# Shaping a minibinder for ribosomal protein eS24

The starting design is a 93-residue minibinder that meets its target with a helix and the edge of a sheet. The target is small ribosomal subunit protein eS24 from Candidatus Methanollivieraceae. Structures and outcomes alike are computed, so the effect of each substitution is inferred from modelling rather than measured.

Target sequence: MNIEILEKRKNGLLGREEIRFRVEHDGATPKREEVVKKLVSILGAEEKLLILDSLKTGHGKREAMGYAKIYDDEETLKDVERIKEEGKDDVNK

Starting design: DLLSVTVYALVDLYEEFVKELVKKLRKHGLNATFYRDKNGNYWIKIFFLAKSKREGRRIYLRIKFIFDNFIRELEEEKGYEGGSYYMYAEVSQ

Modelled complex:
Amino acid sequence: MNIEILEKRKNGLLGREEIRFRVEHDGATPKREEVVKKLVSILGAEEKLLILDSLKTGHGKREAMGYAKIYDDEETLKDVERIKEEGKDDVNK
Amino acid sequence: DLLSVTVYALVDLYEEFVKELVKKLRKHGLNATFYRDKNGNYWIKIFFLAKSKREGRRIYLRIKFIFDNFIRELEEEKGYEGGSYYMYAEVSQ
């Protein structure tokens, strides 16, 4: 399994980095846990600060496109994720 | 006193849908435009003012919800597949 980082941008508003990446794999669809471990290794991040947001299978099922977030600290992670949860029911269309 | 927030979104959508999404964002009172980068990729740029970082975070996450809903509607109503986006924000005072 190979991971290529496509975008790594600081989101100063949310106190986190926004990561867009590609996963290339030879066999079965990679497990999210395996992707997280590899991302942590590549990016030098703490696992508890990294959230894997999405992982979508690409062409031929040998490639997946992913999105992850790395927060500056646990307090920021808790605050932002709480706001996200609180807001899910407010917007309908 | 006020925070100036600029949101950047790289969108994987046909131009006609990029235009529709920009129009929808404007209907929500947001200052939105789009452009193409040197590689032909579409970007949406959104500007707003916030009284605090917490307010800015709420507006940002509401924008993200608008994007998510728009893509879901394309899939459900028009059979469009593969729409995606990558978003981050910059802040200044």

The binder's second helix lies against the target's Leu13–Leu14 loop and the target helix bearing Ile83. On the binder's fourth strand, Tyr86 and Tyr88 rest on a charged patch of target sheet around Arg9 and Glu18. Each round alters the incumbent, the best design so far, and substitutions always refer to the binder.

## The fourth strand and its neighbours

What does Asn69Trp/Tyr86Asp do to the starting design?

It is predicted to weaken binding greatly. Tyr86 lay across target Glu7, Arg9, Glu18, Ile19, Arg20 and Tyr67, with hydrogen bonds to the target backbone. Aspartate forms salt bridges with both arginines but sits near the like-charged Glu7. Those bridges, and Trp69's packing on target Val91, apparently cannot replace a broad ring.

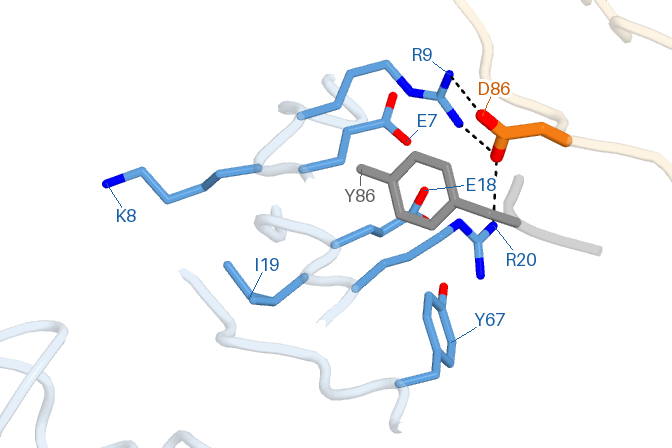
Tyr86Asp near target Glu7, Arg9 and Arg20, with the old side chain gray, the new one orange and target residues blue. In every panel, a dashed line is a polar contact in that particular model; the description keeps to bonds found in a majority of the models.

How does Arg57His/Tyr86Gln fare?

Predicted binding falls sharply, and the model cannot place the binder reliably. Arg57 had bonded to the backbone of target Leu13 and touched Leu14, Val80 and Ile83. With the ring at 86 also gone, two contact regions change at once, and their effects cannot be separated.

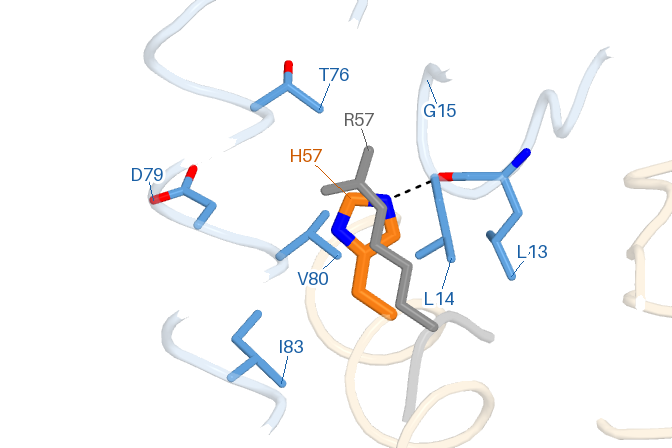
Arg57His with target Leu13, Leu14, Val80 and Ile83.

What follows from Tyr86Gln/Tyr88Ile?

The pair is predicted to weaken binding. Gln86 makes only a hydrogen bond to target Arg9, while Ile88 loses the tyrosine's packing on target Arg9 and Glu18. Flat rings probably cover these long side chains better.

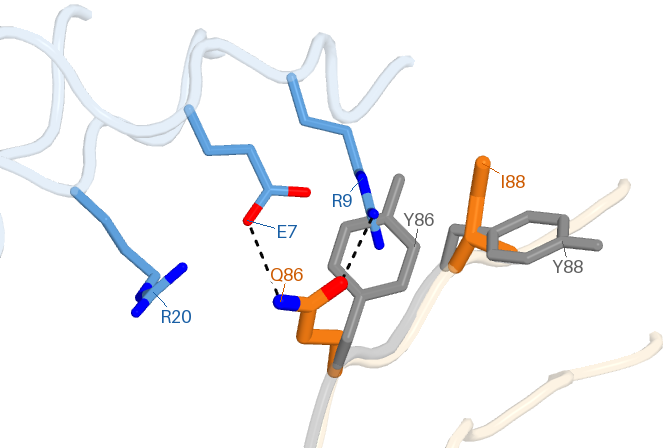
Tyr86Gln/Tyr88Ile near target Glu7, Arg9 and Arg20, with the old binder laid onto the new pose.

Does His28Trp/Val91Ala make a difference?

Predicted binding is essentially unchanged, and the incumbent stays. Position 28, on the first helix, has no lasting target contact with either side chain. At binder position 91, alanine still touches target Leu13, so a smaller group seems sufficient.

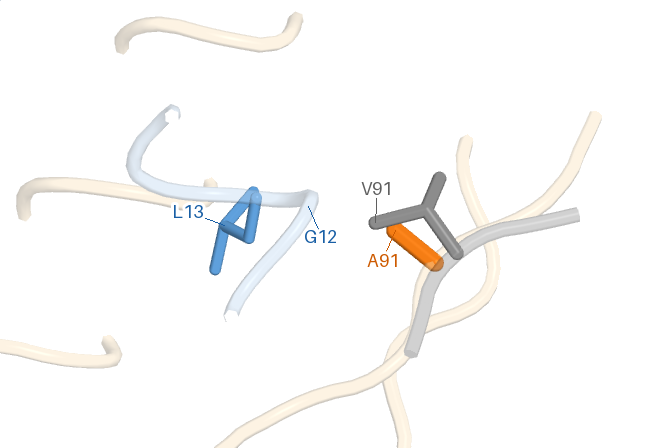
Val91Ala beside target Gly12 and Leu13.

## The second helix and the adjoining sheet

What happens with Gly56Pro/Tyr60Trp?

A large loss of binding is predicted, with no dependable pose. Tyr60 had hydrogen-bonded to target Asn11 and packed against Leu13 and Leu14, while Gly56 grazed Leu13. Proline may distort the helix, or the larger tryptophan may crowd the loop.

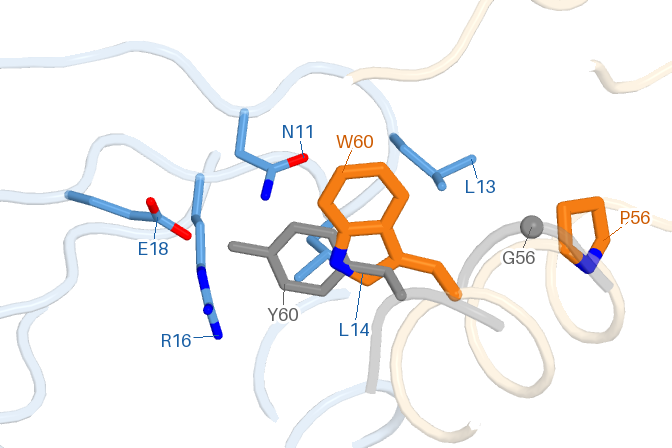
Gly56Pro/Tyr60Trp near target Asn11, Leu13 and Leu14.

Where does Phe65Met/Ser84Lys leave the design?

It is predicted to weaken binding substantially. Phe65 rested on target Val91, whereas methionine only brushes Gly87. Ser84's faint contact with target Lys56 disappears with lysine. Binder Arg54 also loses target Ile83 and Glu86 and pairs with Asp79, suggesting a less favorable seating of the helix.

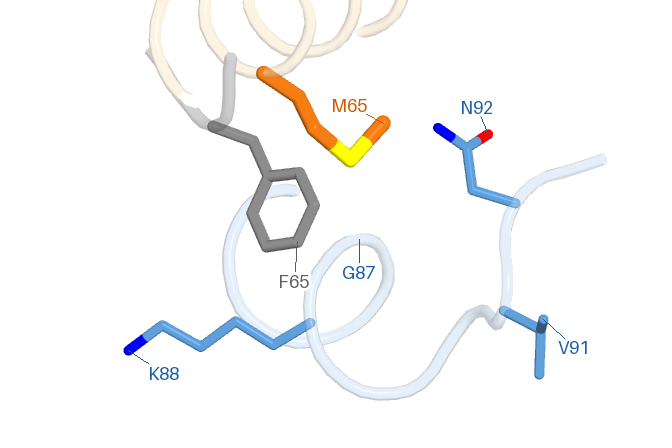
Phe65Met near target Gly87, Lys88 and Val91.

What is the effect of Val5Lys/Asn69Tyr?

Modelled binding becomes much weaker. Val5, on the first strand, packed against target Leu13, which lysine scarcely reaches. Tyr69 loses the asparagine's marginal contact with target Val91. A charge beside the hydrophobic leucine is a plausible cause, though it is not tested alone.

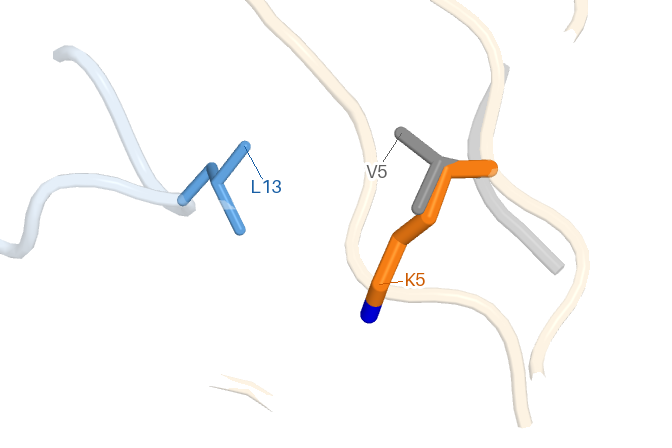
Val5Lys beside target Leu13, with the old binder laid onto the new pose.

## Where the helix and sheet meet the target

How does Asp68Lys/Tyr86Phe compare with the incumbent?

It is predicted to strengthen binding, and both substitutions are carried forward. Phe86 keeps the packing on target Glu7, Arg9, Glu18, Ile19 and Arg20 without the tyrosine's hydrogen bonds, suggesting that the ring matters more than the hydroxyl. Position 68 makes no stable contact before or after. Binder Leu10 now meets target Glu7, and binder Lys64 bonds to target Tyr67, despite lying near Arg16. Neither substitution can take sole credit.

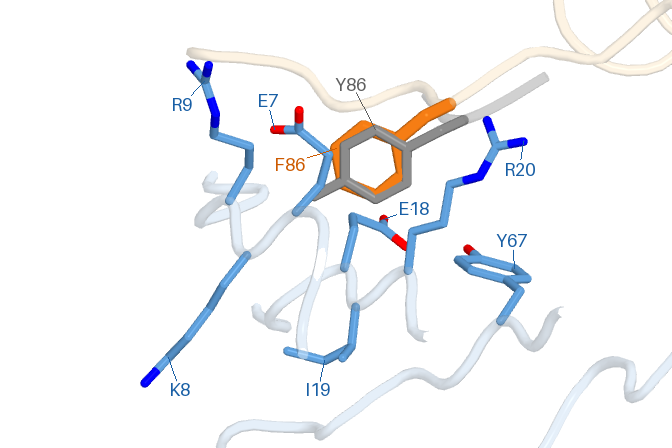
Tyr86Phe against target Glu7, Arg9, Glu18, Ile19 and Arg20.

What comes of Lys53Arg/Phe65Arg?

Stronger binding is predicted, making this the incumbent. Lys53 only skimmed the target loop, but arginine hydrogen-bonds to the backbone of Gly12 and Leu13. Arg65 keeps the contact with target Val91, adds Gly87 and Lys88, and bonds to the backbone of Lys84. Arginine's reach and multiple hydrogen-bond donors may help at either site.

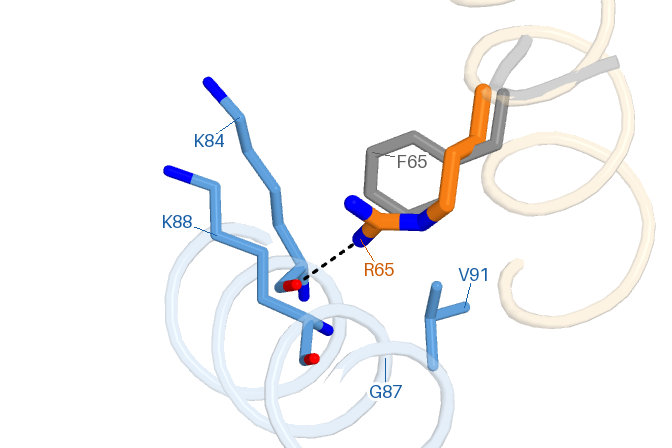
Phe65Arg with target Lys84, Gly87, Lys88 and Val91.

What does Leu10Arg/Arg65Trp change?

It is predicted to weaken binding. Arg10 turns a marginal contact into a salt bridge with target Glu7, but also approaches the positive Arg20. Trp65 retains only target Val91 and loses the backbone bond. Either the repulsion or that loss could outweigh the new bridge.

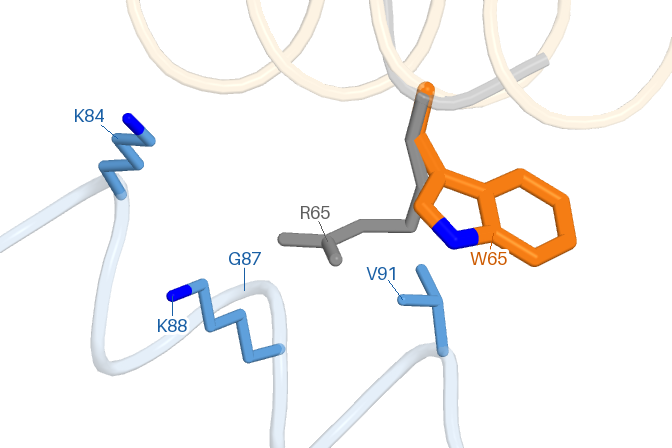
Arg65Trp with target Lys84, Gly87, Lys88 and Val91.

How does the interface respond to Leu61Asp/Tyr88Ser?

Predicted binding declines. Leu61 packed on target Ile83 and Lys84, and aspartate engages neither, as might be expected of a short, charged group facing a hydrocarbon surface. Ser88 preserves the hydrogen bond to target Arg9 but no longer reaches Asn11. The binder also shifts position.

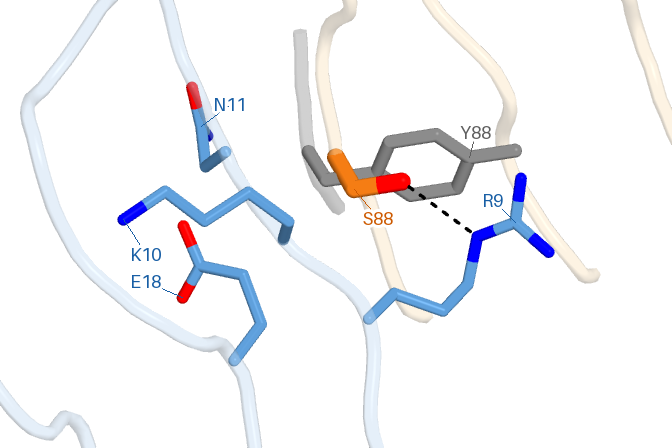
Tyr88Ser near target Arg9 and Asn11.

What about Arg53Gln/Gly56Ser?

These are predicted to weaken binding severely. Gln53 loses arginine's bonds to the backbone of target Gly12 and Leu13, while Ser56, like glycine, hardly touches Leu13. The pose moves, and binder Val5 leaves that leucine. The missing bonds are a likely cause, although serine may contribute.

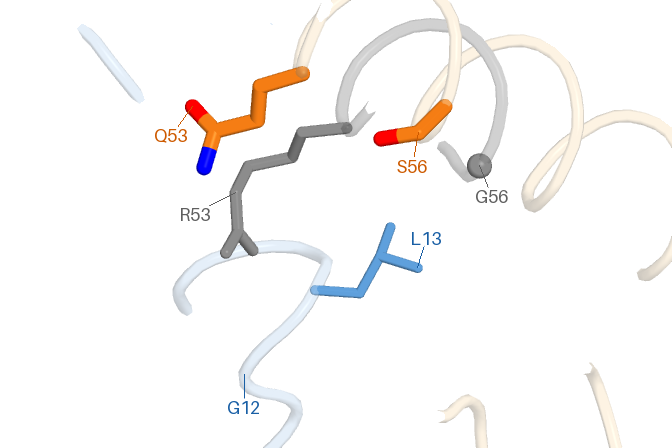
Arg53Gln/Gly56Ser beside target Gly12 and Leu13.

What results from Leu10Met/Arg65Ser?

The model predicts weaker binding. Met10 packs more fully on target Glu7 than leucine did, but Ser65 gives up all of arginine's contacts around target Lys84 and Val91. Serine is probably too short to span the gap.

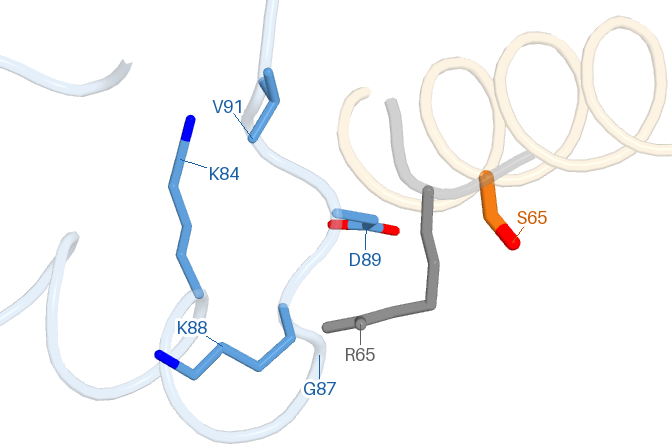
Arg65Ser near target Lys84, Gly87, Lys88 and Val91.

## The charged sheet and the flanking loop

What does Leu10Ala/Phe86Ala do?

It is predicted to weaken binding markedly. Neither alanine holds the target, and binder Lys64 and Tyr88 lose their hydrogen bonds. Leu10 was only lightly engaged, so removing Phe86's broad cover of the target sheet probably matters more.

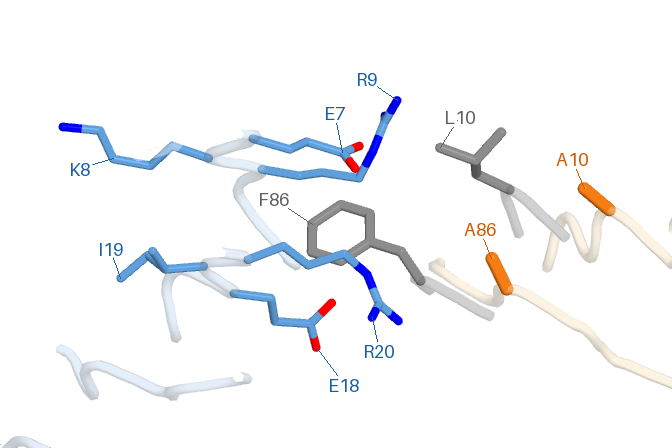
Leu10Ala/Phe86Ala facing target Glu7, Arg9, Glu18 and Arg20.

How does Arg58Glu/Tyr88Phe turn out?

Binding is predicted to be weaker. Glu58, on the second helix, loses arginine's packing against target Ile83. Phe88 still rests on target Arg9 and Asn11 but lacks the hydrogen bond to Arg9. The hydroxyl may be useful here, though the change at 58 could also explain the result.

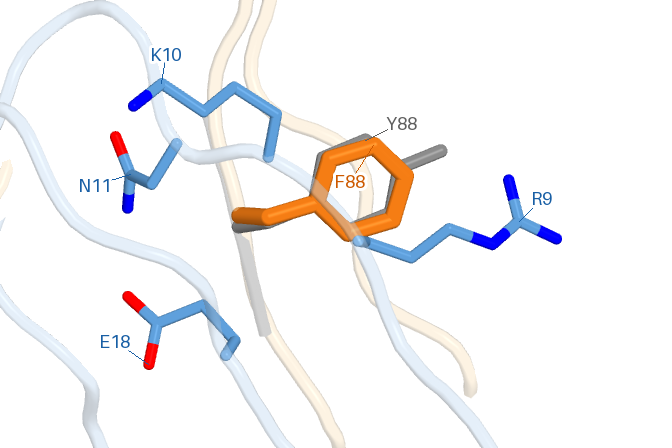
Tyr88Phe against target Arg9 and Asn11.

What is the outcome of Asn41Arg/Arg57Thr?

The pair is predicted to strengthen binding and joins the incumbent. On the third strand, Arg41 forms a salt bridge with target Glu7, where asparagine had no regular contact. Thr57 gives up the bond to target Leu13's backbone and the packing on Leu13 and Val80, yet keeps Leu14 and Ile83. Binder Ser84 gains a hydrogen bond to target Arg20. The new bridge, a compact fit at 57, or both may be responsible.

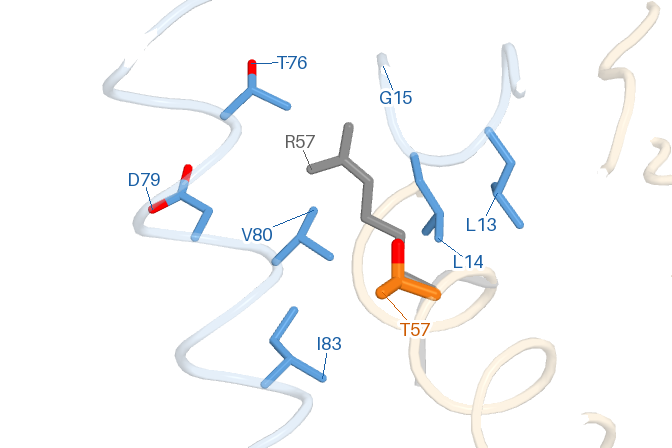
Arg57Thr among target Leu13, Leu14, Val80 and Ile83.

What happens with Arg53Val/Ala89Val?

Predicted binding drops steeply, and no trustworthy pose emerges. In the incumbent, Arg53 bonds to the backbone of target Leu13 and Leu14, which a valine side chain cannot do. Ala89 packs on target Leu13 and makes a backbone-to-backbone bond with Gly12, so a branched replacement might crowd that close approach.

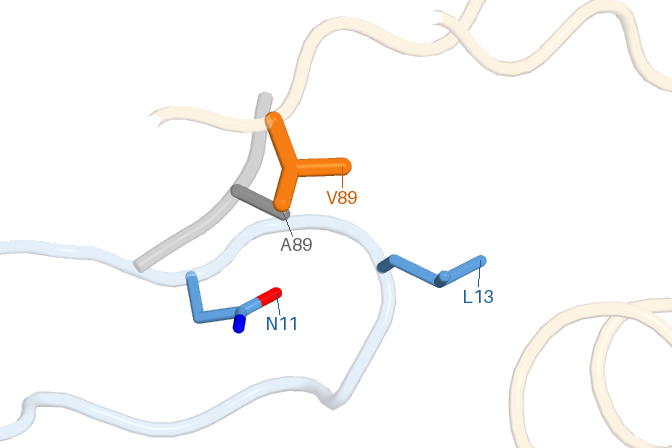
Ala89Val beside target Asn11 and Leu13.

Does Asp12Lys/Asn69Glu alter the picture?

Predicted binding stays about level, so the incumbent is retained. Lys12, on the first strand, loses aspartate's salt bridge with target Arg20, and binder Ser84's bond to that arginine goes too. Position 69 stays out of steady contact. The contacts do not explain why these losses cost so little.

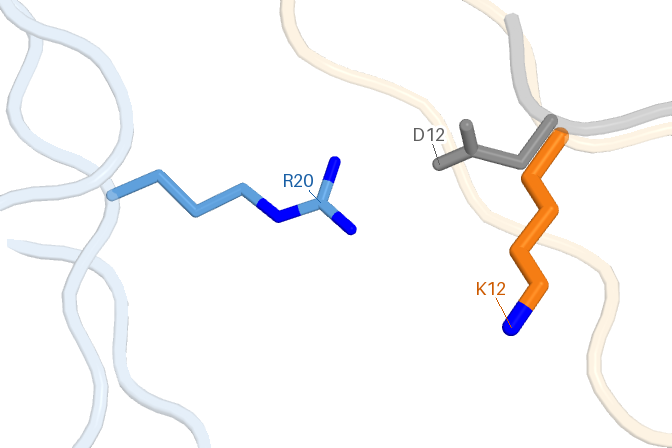
Asp12Lys near target Arg20.

## The resulting interface

The best design carries Asn41Arg/Lys53Arg/Arg57Thr/Phe65Arg/Asp68Lys/Tyr86Phe. It is predicted to bind far more strongly than the start, with a confidently modelled interface.

Final design: DLLSVTVYALVDLYEEFVKELVKKLRKHGLNATFYRDKNGRYWIKIFFLAKSRREGTRIYLRIKRIFKNFIRELEEEKGYEGGSYFMYAEVSQ

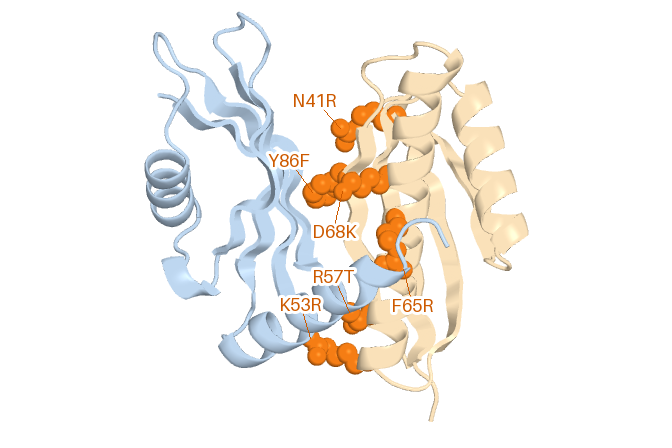
The final complex, with the target pale blue, the binder pale orange and side chains that differ from the start as orange spheres.

## What the target wants

The predictions favor an aromatic ring at binder position 86, spread over the target sheet from Glu7 to Arg20, with phenylalanine in the best design. Beside it, they favor Tyr88 on target Arg9 and an arginine at 41 reaching target Glu7.

Around the target's Leu13–Leu14 loop, the favored arrangement has Arg53 bonding to the backbone, with packing from Val5, Thr57, Tyr60, Ala89 and a small hydrophobic residue at 91. Binder Leu61 and Arg58 cover target Ile83. Arginine is also favored at 65, although it is not among the final model's contacts.

Since the substitutions came in pairs, the cautions are inferences. The predictions argue against removing the ring at 86, shortening Arg53, placing a charge at 5 or an acid at 58 or 61, and putting proline or extra bulk against the loop. A new salt bridge is a poor reason to give up broad packing.